# Reading a nanobody interface, mutant by mutant

The target is an antibiotic biosynthesis monooxygenase from Actinomycetes, and the binder is a 118-residue nanobody.

Target sequence: MYTFINRFTVSGDAAEFEGLLGKITEYMSRQPGFRSYKLYRSSNDPKVYVETAEWDDGGSHKQAVGRDGFRALVGPVMKLATAEPGPFELVSQQVG

Starting nanobody: EVQLVESGGGLVQPGGSLRLSCAASGYTLDNMSIGWYRQAPGKGREFVAAILPGDNTLYADSVKGRFTISRDNSKNTVYLQMNSLRAEDTAVYYCAALDLELFRYSYWGQGTQVTVSS

A model of the two together, with the target as the first chain:
């Protein structure tokens, strides 16, 4: 299990940003090793979003972002937002 | 250790020009997307320009035709040529590098001040 988390700060049009991430998510959901995706918007600052994605492994994620389909979409995101991406590992979990 | 250093800011009159530099150490820029962002006092950070691998460029509408982004891989440096400067271009300018694999860190410079005033 490989967890990817990316924090965005949106400076452009928020509706355009969400639409573009929807296109990226549709692409990603078709790639080998994709498991799940969630996009959150901060309740305290509507310019701040966090996405989380889970993949079978880091190699699957790396291959997905390396394909031209993803690369064609990343440039437009840079116009609308800044990103702080990174991989994470699960440290603890509680289920109620 | 990856480090990005901006330089080339300063005080300039309206209509003038500046060239900003973003020099990298500890990492090569040729495999990353490099962007310039700016922040004016009391405002959020805004996109200015970006250069992608393969030298595809993007510009904010407010700077298109006046600013040019370029890359010199032999110097591991990205430039922002700013022409026909206006008062609204006054800001701290930051360069940022984003690993295309999106599972590495983003890196930011500390910024360089550009002030456009008569």
């Amino acid at each position: 299990m490989y967890t990817f988390i990316n924090r965005f700060t949106v400076s452009g049009d928020a509706a355009e940003f969400e639409g573009l991430l929807g296109k990226i998510t549709e692409y990603m959901s078709r790639q080998p090793g994709f498991r799940s995706y969630k996009l959150y918007r901060s309740s305290n600052d509507p310019k701040v979003y966090v996405e989380t994605a889970e993949w079978d492994d880091g190699g699957s994620h790396k291959q997905a972002v390396g394909r031209d389909g993803f690369r064609a979409l990343v440039g437009p995101v840079m116009k609308l937002a800044t990103a702080e991406p990174g991989p994470f590992e699960l440290v603890s979990q509680q289920v109620g | 250790e990856v480090q990005l250093v901006e330089s080339g800011g300063g005080l300039v009159q309206p209509g003038g020009s500046l060239r900003l530099s973003c020099a990298a150490s500890g990492y090569t820029l040729d495999n990353m997307s490099i962007g310039w962002y700016r922040q004016a006092p009391g405002k959020g950070r805004e996109f200015v320009a970006a250069i992608l691998p393969g030298d595809n460029t993007l510009y904010a509408d407010s700077v298109k035709g006046r600013f040019t982004i370029s890359r010199d891989n032999s110097k591991n440096t990205v430039y922002l040529q700013m022409n026909s400067l206006r008062a609204e271009d006054t800001a701290v300018y930051y360069c940022a590098a984003l690993d295309l694999e999106l599972f590495r860190y983003s890196y930011w410079g500390q910024g360089t001040q550009v002030t456009v005033s008569s």

Every structure and binding outcome here comes from computation, not experiment. Residues are numbered sequentially along each chain, without an antibody numbering scheme.

The starting nanobody lies across helix and strand surfaces. Its S33, F47 and A50 surround target M78, whose backbone accepts a hydrogen bond from framework Y37. In CDR3, E101 forms a salt bridge with target K62, while L102, F103 and L98 rest against target F70, F4 and P85, respectively.

## 1. Changes across the CDRs

If S33F, L52V, L98M and L100Y are applied, predicted binding goes down. The original residues meet target M78, G75 and P85, with L100 grazing V65, F70 and V74. The mutant has no reliable placement. The new rings may crowd the helices, but no mutation is isolated, and the starting design stays.

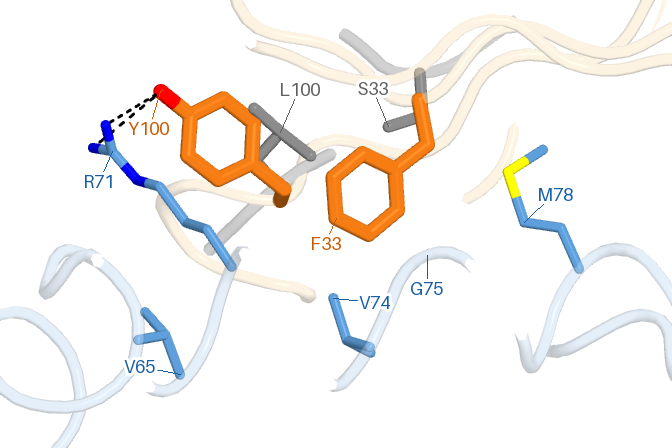
L100Y and S33F near target V65, V74 and M78, with old side chains gray, new ones orange and target residues blue. Only one of the repeated predictions is pictured each time, with dashes for its possible hydrogen bonds; the text follows the consensus of the predictions, so the two can differ.

## 2. CDR1 and CDR3

G35Y, L102I, F103Q and S106Y on this target: probable large impairment. Tyrosines replace small residues beside target M78 and A83, and the hydrophobic partners of target F70 and F4 change. Crowding or lost packing could be responsible, but the pose is too uncertain to tell.

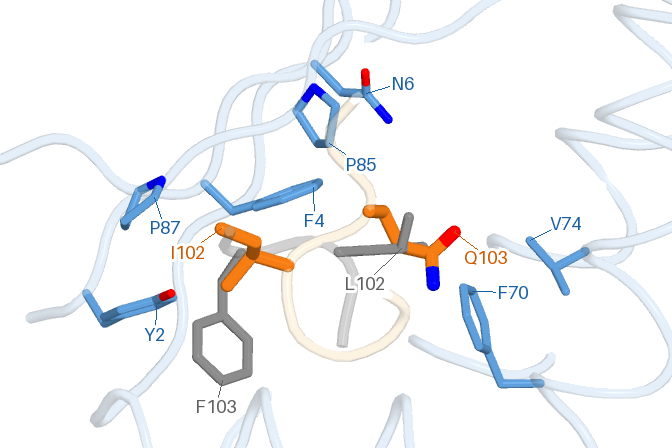
F103Q and L102I, overlaid on the earlier pose, near target F4 and F70.

## 3. Changes in each CDR

As a result of I34M, A50K, Y105M and S106K, much predicted affinity is lost, and no dependable pose emerges. Lysines replace the alanine against target M78 and the serine bonded to target A83's backbone. Burying charge is costly, which may contribute.

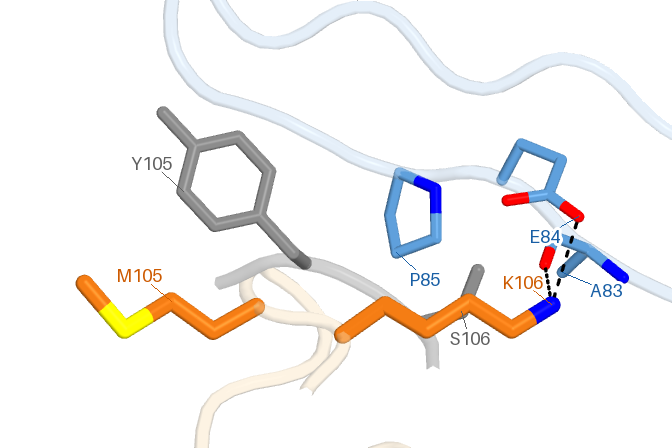
S106K and Y105M beside target A83, E84 and P85.

## 4. CDR2 positions 58 and 59

If L58R and Y59R are applied, predicted binding falls sharply. L58 originally lies against target G75 and K79, and Y59 brushes that lysine. Arginines could repel it, although the mutant's placement is too doubtful to confirm this.

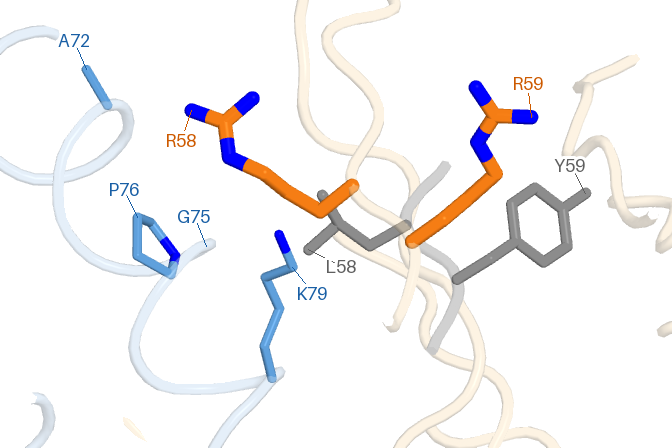
L58R and Y59R near target G75, P76 and K79.

## 5. Positions 33 and 103

S33T with F103G: probable large impairment. Threonine adds a branch beside target M78, while glycine removes the ring that meets target F4. Without a trustworthy pose, their effects cannot be separated.

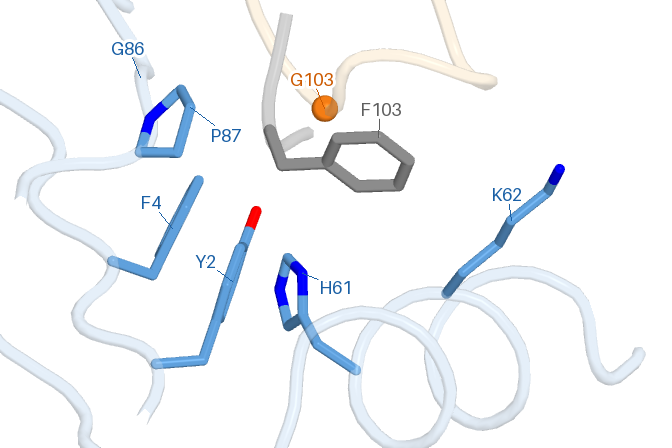
F103G, overlaid on the earlier pose, near target Y2 and F4.

## 6. CDR3 positions 101 and 103

As a result of E101S and F103L, predicted affinity is lost. Serine cannot keep the salt bridge to target K62, and leucine offers target F4 less surface. Either might matter, but the pose is unresolved. The starting design remains the best so far.

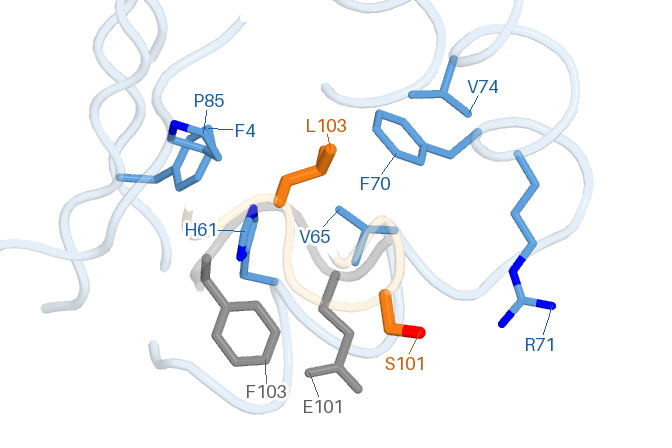
F103L and E101S, overlaid on the earlier pose, near target F4, H61 and V65.

## 7. Changes in each CDR

If S33N, P53W, L100A and F103G are applied, predicted binding goes up. The pose shifts. N33 trades serine's contact with target M78 for G75 and a hydrogen bond to R71's backbone. Where proline made no lasting contact, W53 covers target R71 and A72, and A100 settles against target V65.

G103 gives up target F4, as presumably happens in mutant 5, so that loss is tolerable in some combinations. The broad tryptophan may compensate, though it is not tested alone. All four mutations carry forward.

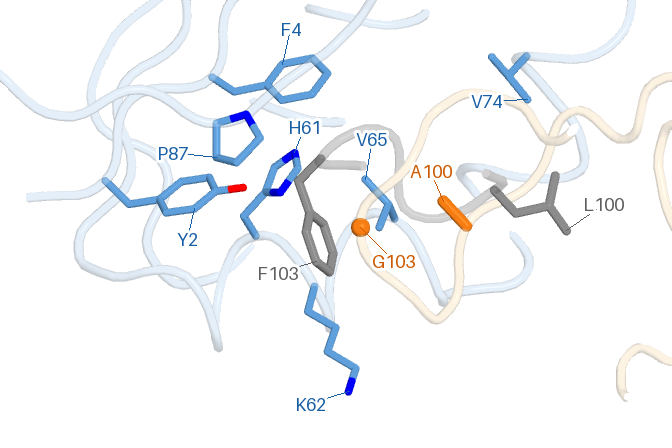
F103G and L100A near target F4, V65 and V74.

## 8. CDR3 position 104

R104M on this target: probable wash. Arginine skims target P85 through P87, whereas methionine reaches target V74. A salt bridge between binder D99 and target R71 disappears, perhaps offsetting the gain. The mutation is not kept.

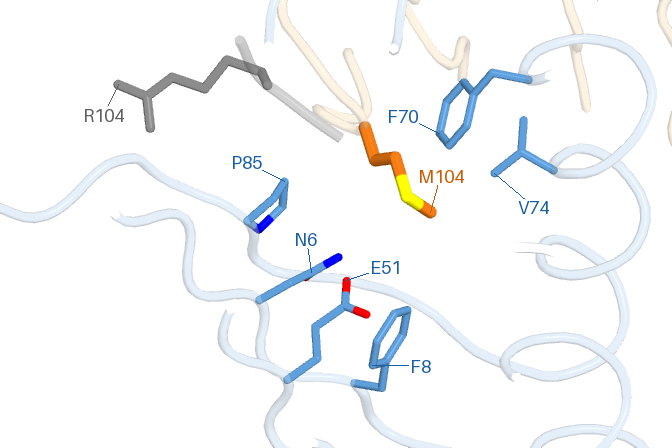
R104M near target F8, F70 and V74, with the old binder overlaid on the new pose.

## 9. CDR3 positions 104 and 106

As a result of R104M and S106T together, predicted affinity is gained. The pose shifts, and M104 nestles among target F8, V74 and V77, a hydrophobic patch suited to its flexible, uncharged chain. G103's backbone bonds to target N6, and A100 meets target F70 and R71, while N33 and D99 lose their bonds to R71.

Since R104M alone changes little, S106T matters in this pairing. Like serine, threonine only grazes target A83, so it may act by shaping the loop. Both mutations carry forward.

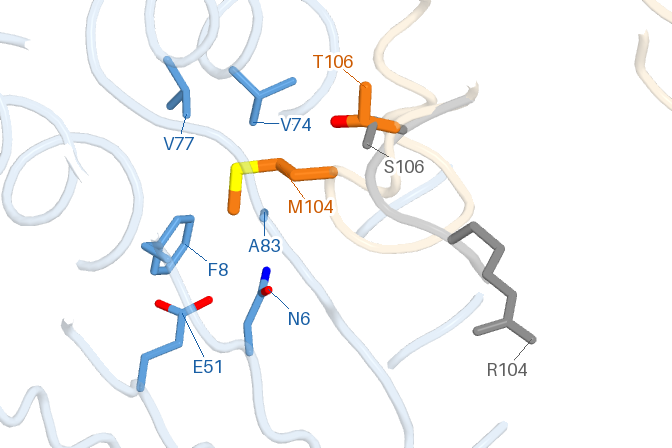
R104M and S106T near target F8, V77 and A83, with the old binder overlaid on the new pose.

## 10. CDR3 position 105

If Y105K is applied, predicted binding goes up. Both side chains lie against target P85, lysine presumably using its hydrocarbon stem. Elsewhere, N33 and A50 gain contact with target M78, while Y37 loses packing there and bonds to target A81's backbone. The benefit may come from this resettling. K105 is kept.

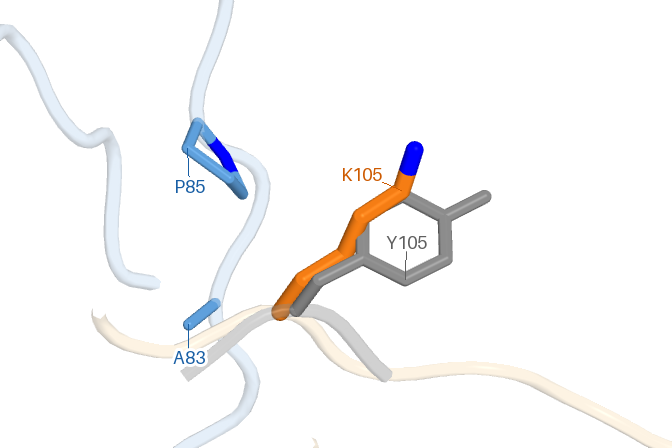
Y105K beside target A83 and P85.

## 11. CDR3 positions 102 and 103

L102M with G103V: probable impairment. Position 102 stays peripheral, near target P85. Valine presses against target F4 and V65, which glycine only brushes, and its backbone bonds to target N6. However, M104's backbone loses its own bond to N6, suggesting that the added bulk disturbs the loop.

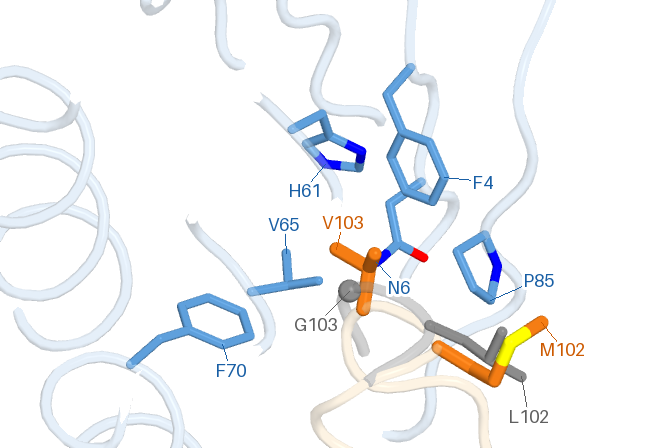
G103V and L102M near target F4, N6 and V65.

## 12. CDR3 position 99

As a result of D99L, predicted affinity is gained. Neither residue touches the target consistently, so the contacts offer no explanation. Removing a charge that no longer pairs with target R71 might help. This becomes the best design so far.

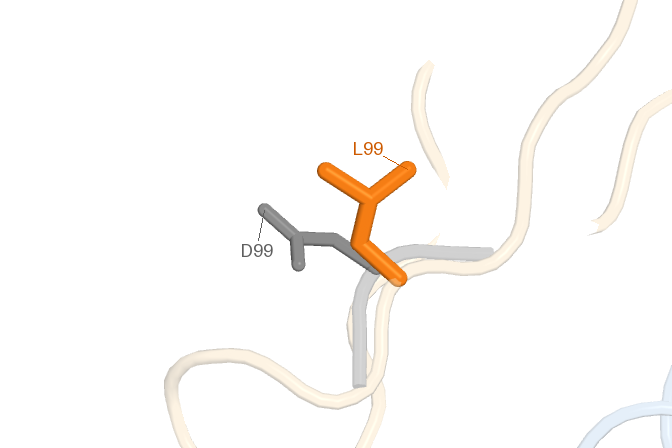
D99L, with no target residue close enough to draw.

## 13. CDR1 and CDR3

If Y27R, G35Q, L98V and L102F are applied, predicted binding drops steeply. Y27 sits away from the target, and L102 is peripheral. Valine shortens the side chain meeting target V77 and M78, while glutamine adds polar bulk beside M78. These are plausible causes, but the mutant has no credible pose.

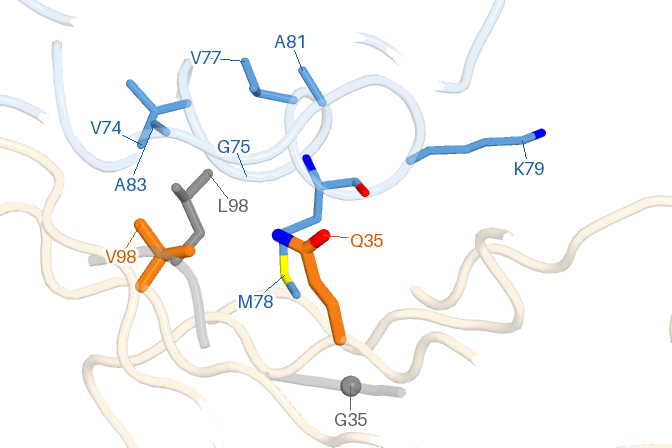
L98V and G35Q, overlaid on the earlier pose, near target V77 and M78.

## 14. CDR1 and CDR3

I34L, L98N, L102F and G103A on this target: probable large impairment. Positions 34 and 102 remain marginal. Polar N98 loses leucine's packing against target V77 and M78, and N33 loses target G75 and M78. A103 reaches target F4 and P85, but M104's bond to target N6 disappears, as in mutant 11. Either disruption could contribute.

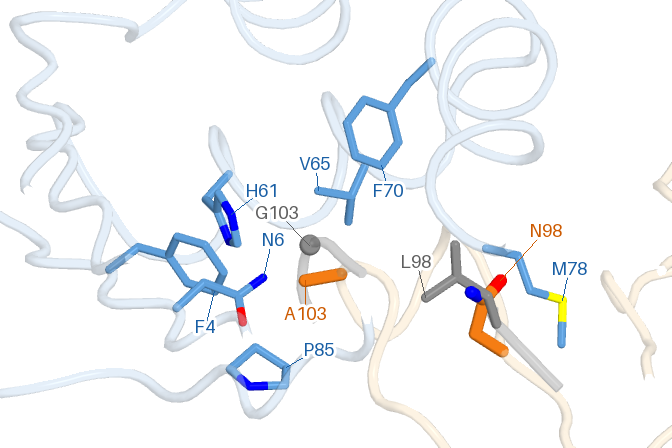
G103A and L98N near target F4, N6 and M78.

## 15. CDR3 position 104

As a result of M104F, much predicted affinity is lost. Methionine now fits among target F8, I24, F70, V74 and V77. Phenylalanine reaches target L21 but gives up V77, and G103 loses its bond to target N6. The rigid ring probably fits less well, even though binder K64 no longer sits unfavorably close to target K79.

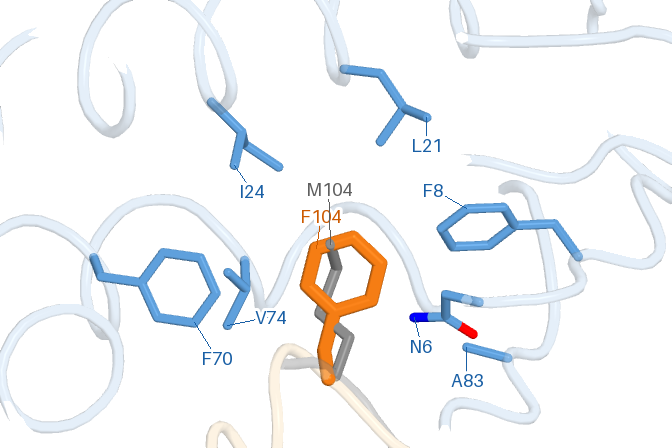
M104F among target F8, L21, I24, F70 and V74.

## 16. CDR3 position 98

If L98F is applied, predicted binding goes down. The ring keeps leucine's contacts with target V77 and M78 and adds V74 and A83. Yet N33 loses target M78, M104 loses target F70, and G103 loses its bond to target N6. Extra bulk seems to displace its neighbors.

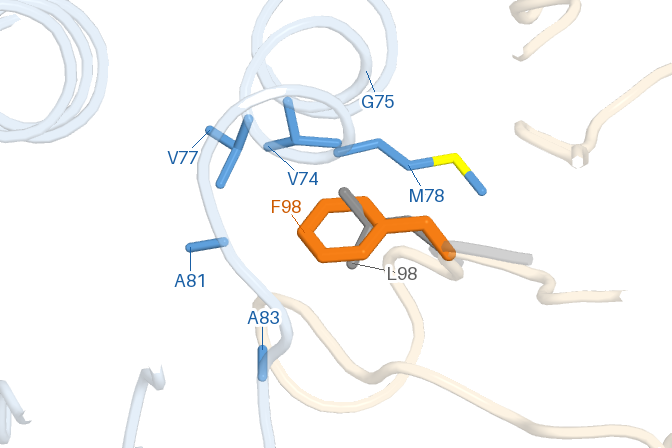
L98F near target V74, V77, M78 and A83.

## What this target wants

The best design overall is mutant 12, carrying S33N, P53W, D99L, L100A, F103G, R104M, Y105K and S106T. Its modelled interface is confident, and its predicted binding far exceeds the starting design's.

Final nanobody: EVQLVESGGGLVQPGGSLRLSCAASGYTLDNMNIGWYRQAPGKGREFVAAILWGDNTLYADSVKGRFTISRDNSKNTVYLQMNSLRAEDTAVYYCAALLAELGMKTYWGQGTQVTVSS

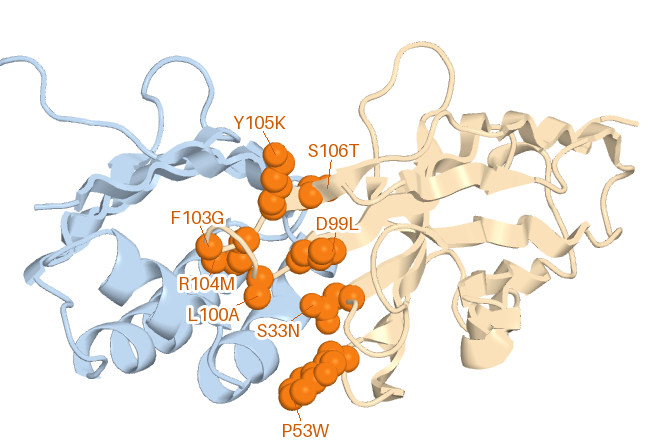
The final complex, with the target pale blue, the binder pale orange and side chains that differ from the start as orange spheres.

The predictions favor flexible methionine at binder position 104, in the hydrophobic pocket around target F8 and V74, and medium-sized leucine at 98 against target V77 and M78. The binder's N33, F47 and A50 also surround M78, while Y37 bonds to its backbone. Broad W53 and small A100 cover the helix around target R71.

Along the strands, the favored design uses glycine at 103, allowing the backbones of both G103 and M104 to bond to target N6, and threonine at 106, bonded to target A83's backbone. Lysine at 105 and leucine at 99 each help, perhaps indirectly.

The predictions argue against phenylalanine at 98 or 104. Less certainly, because these mutations come in groups, they discourage adding a side chain at 103, shrinking 98, enlarging 35, or adding positive charge near target M78 and K79. Extra contact tends not to pay when it costs a backbone hydrogen bond to target N6.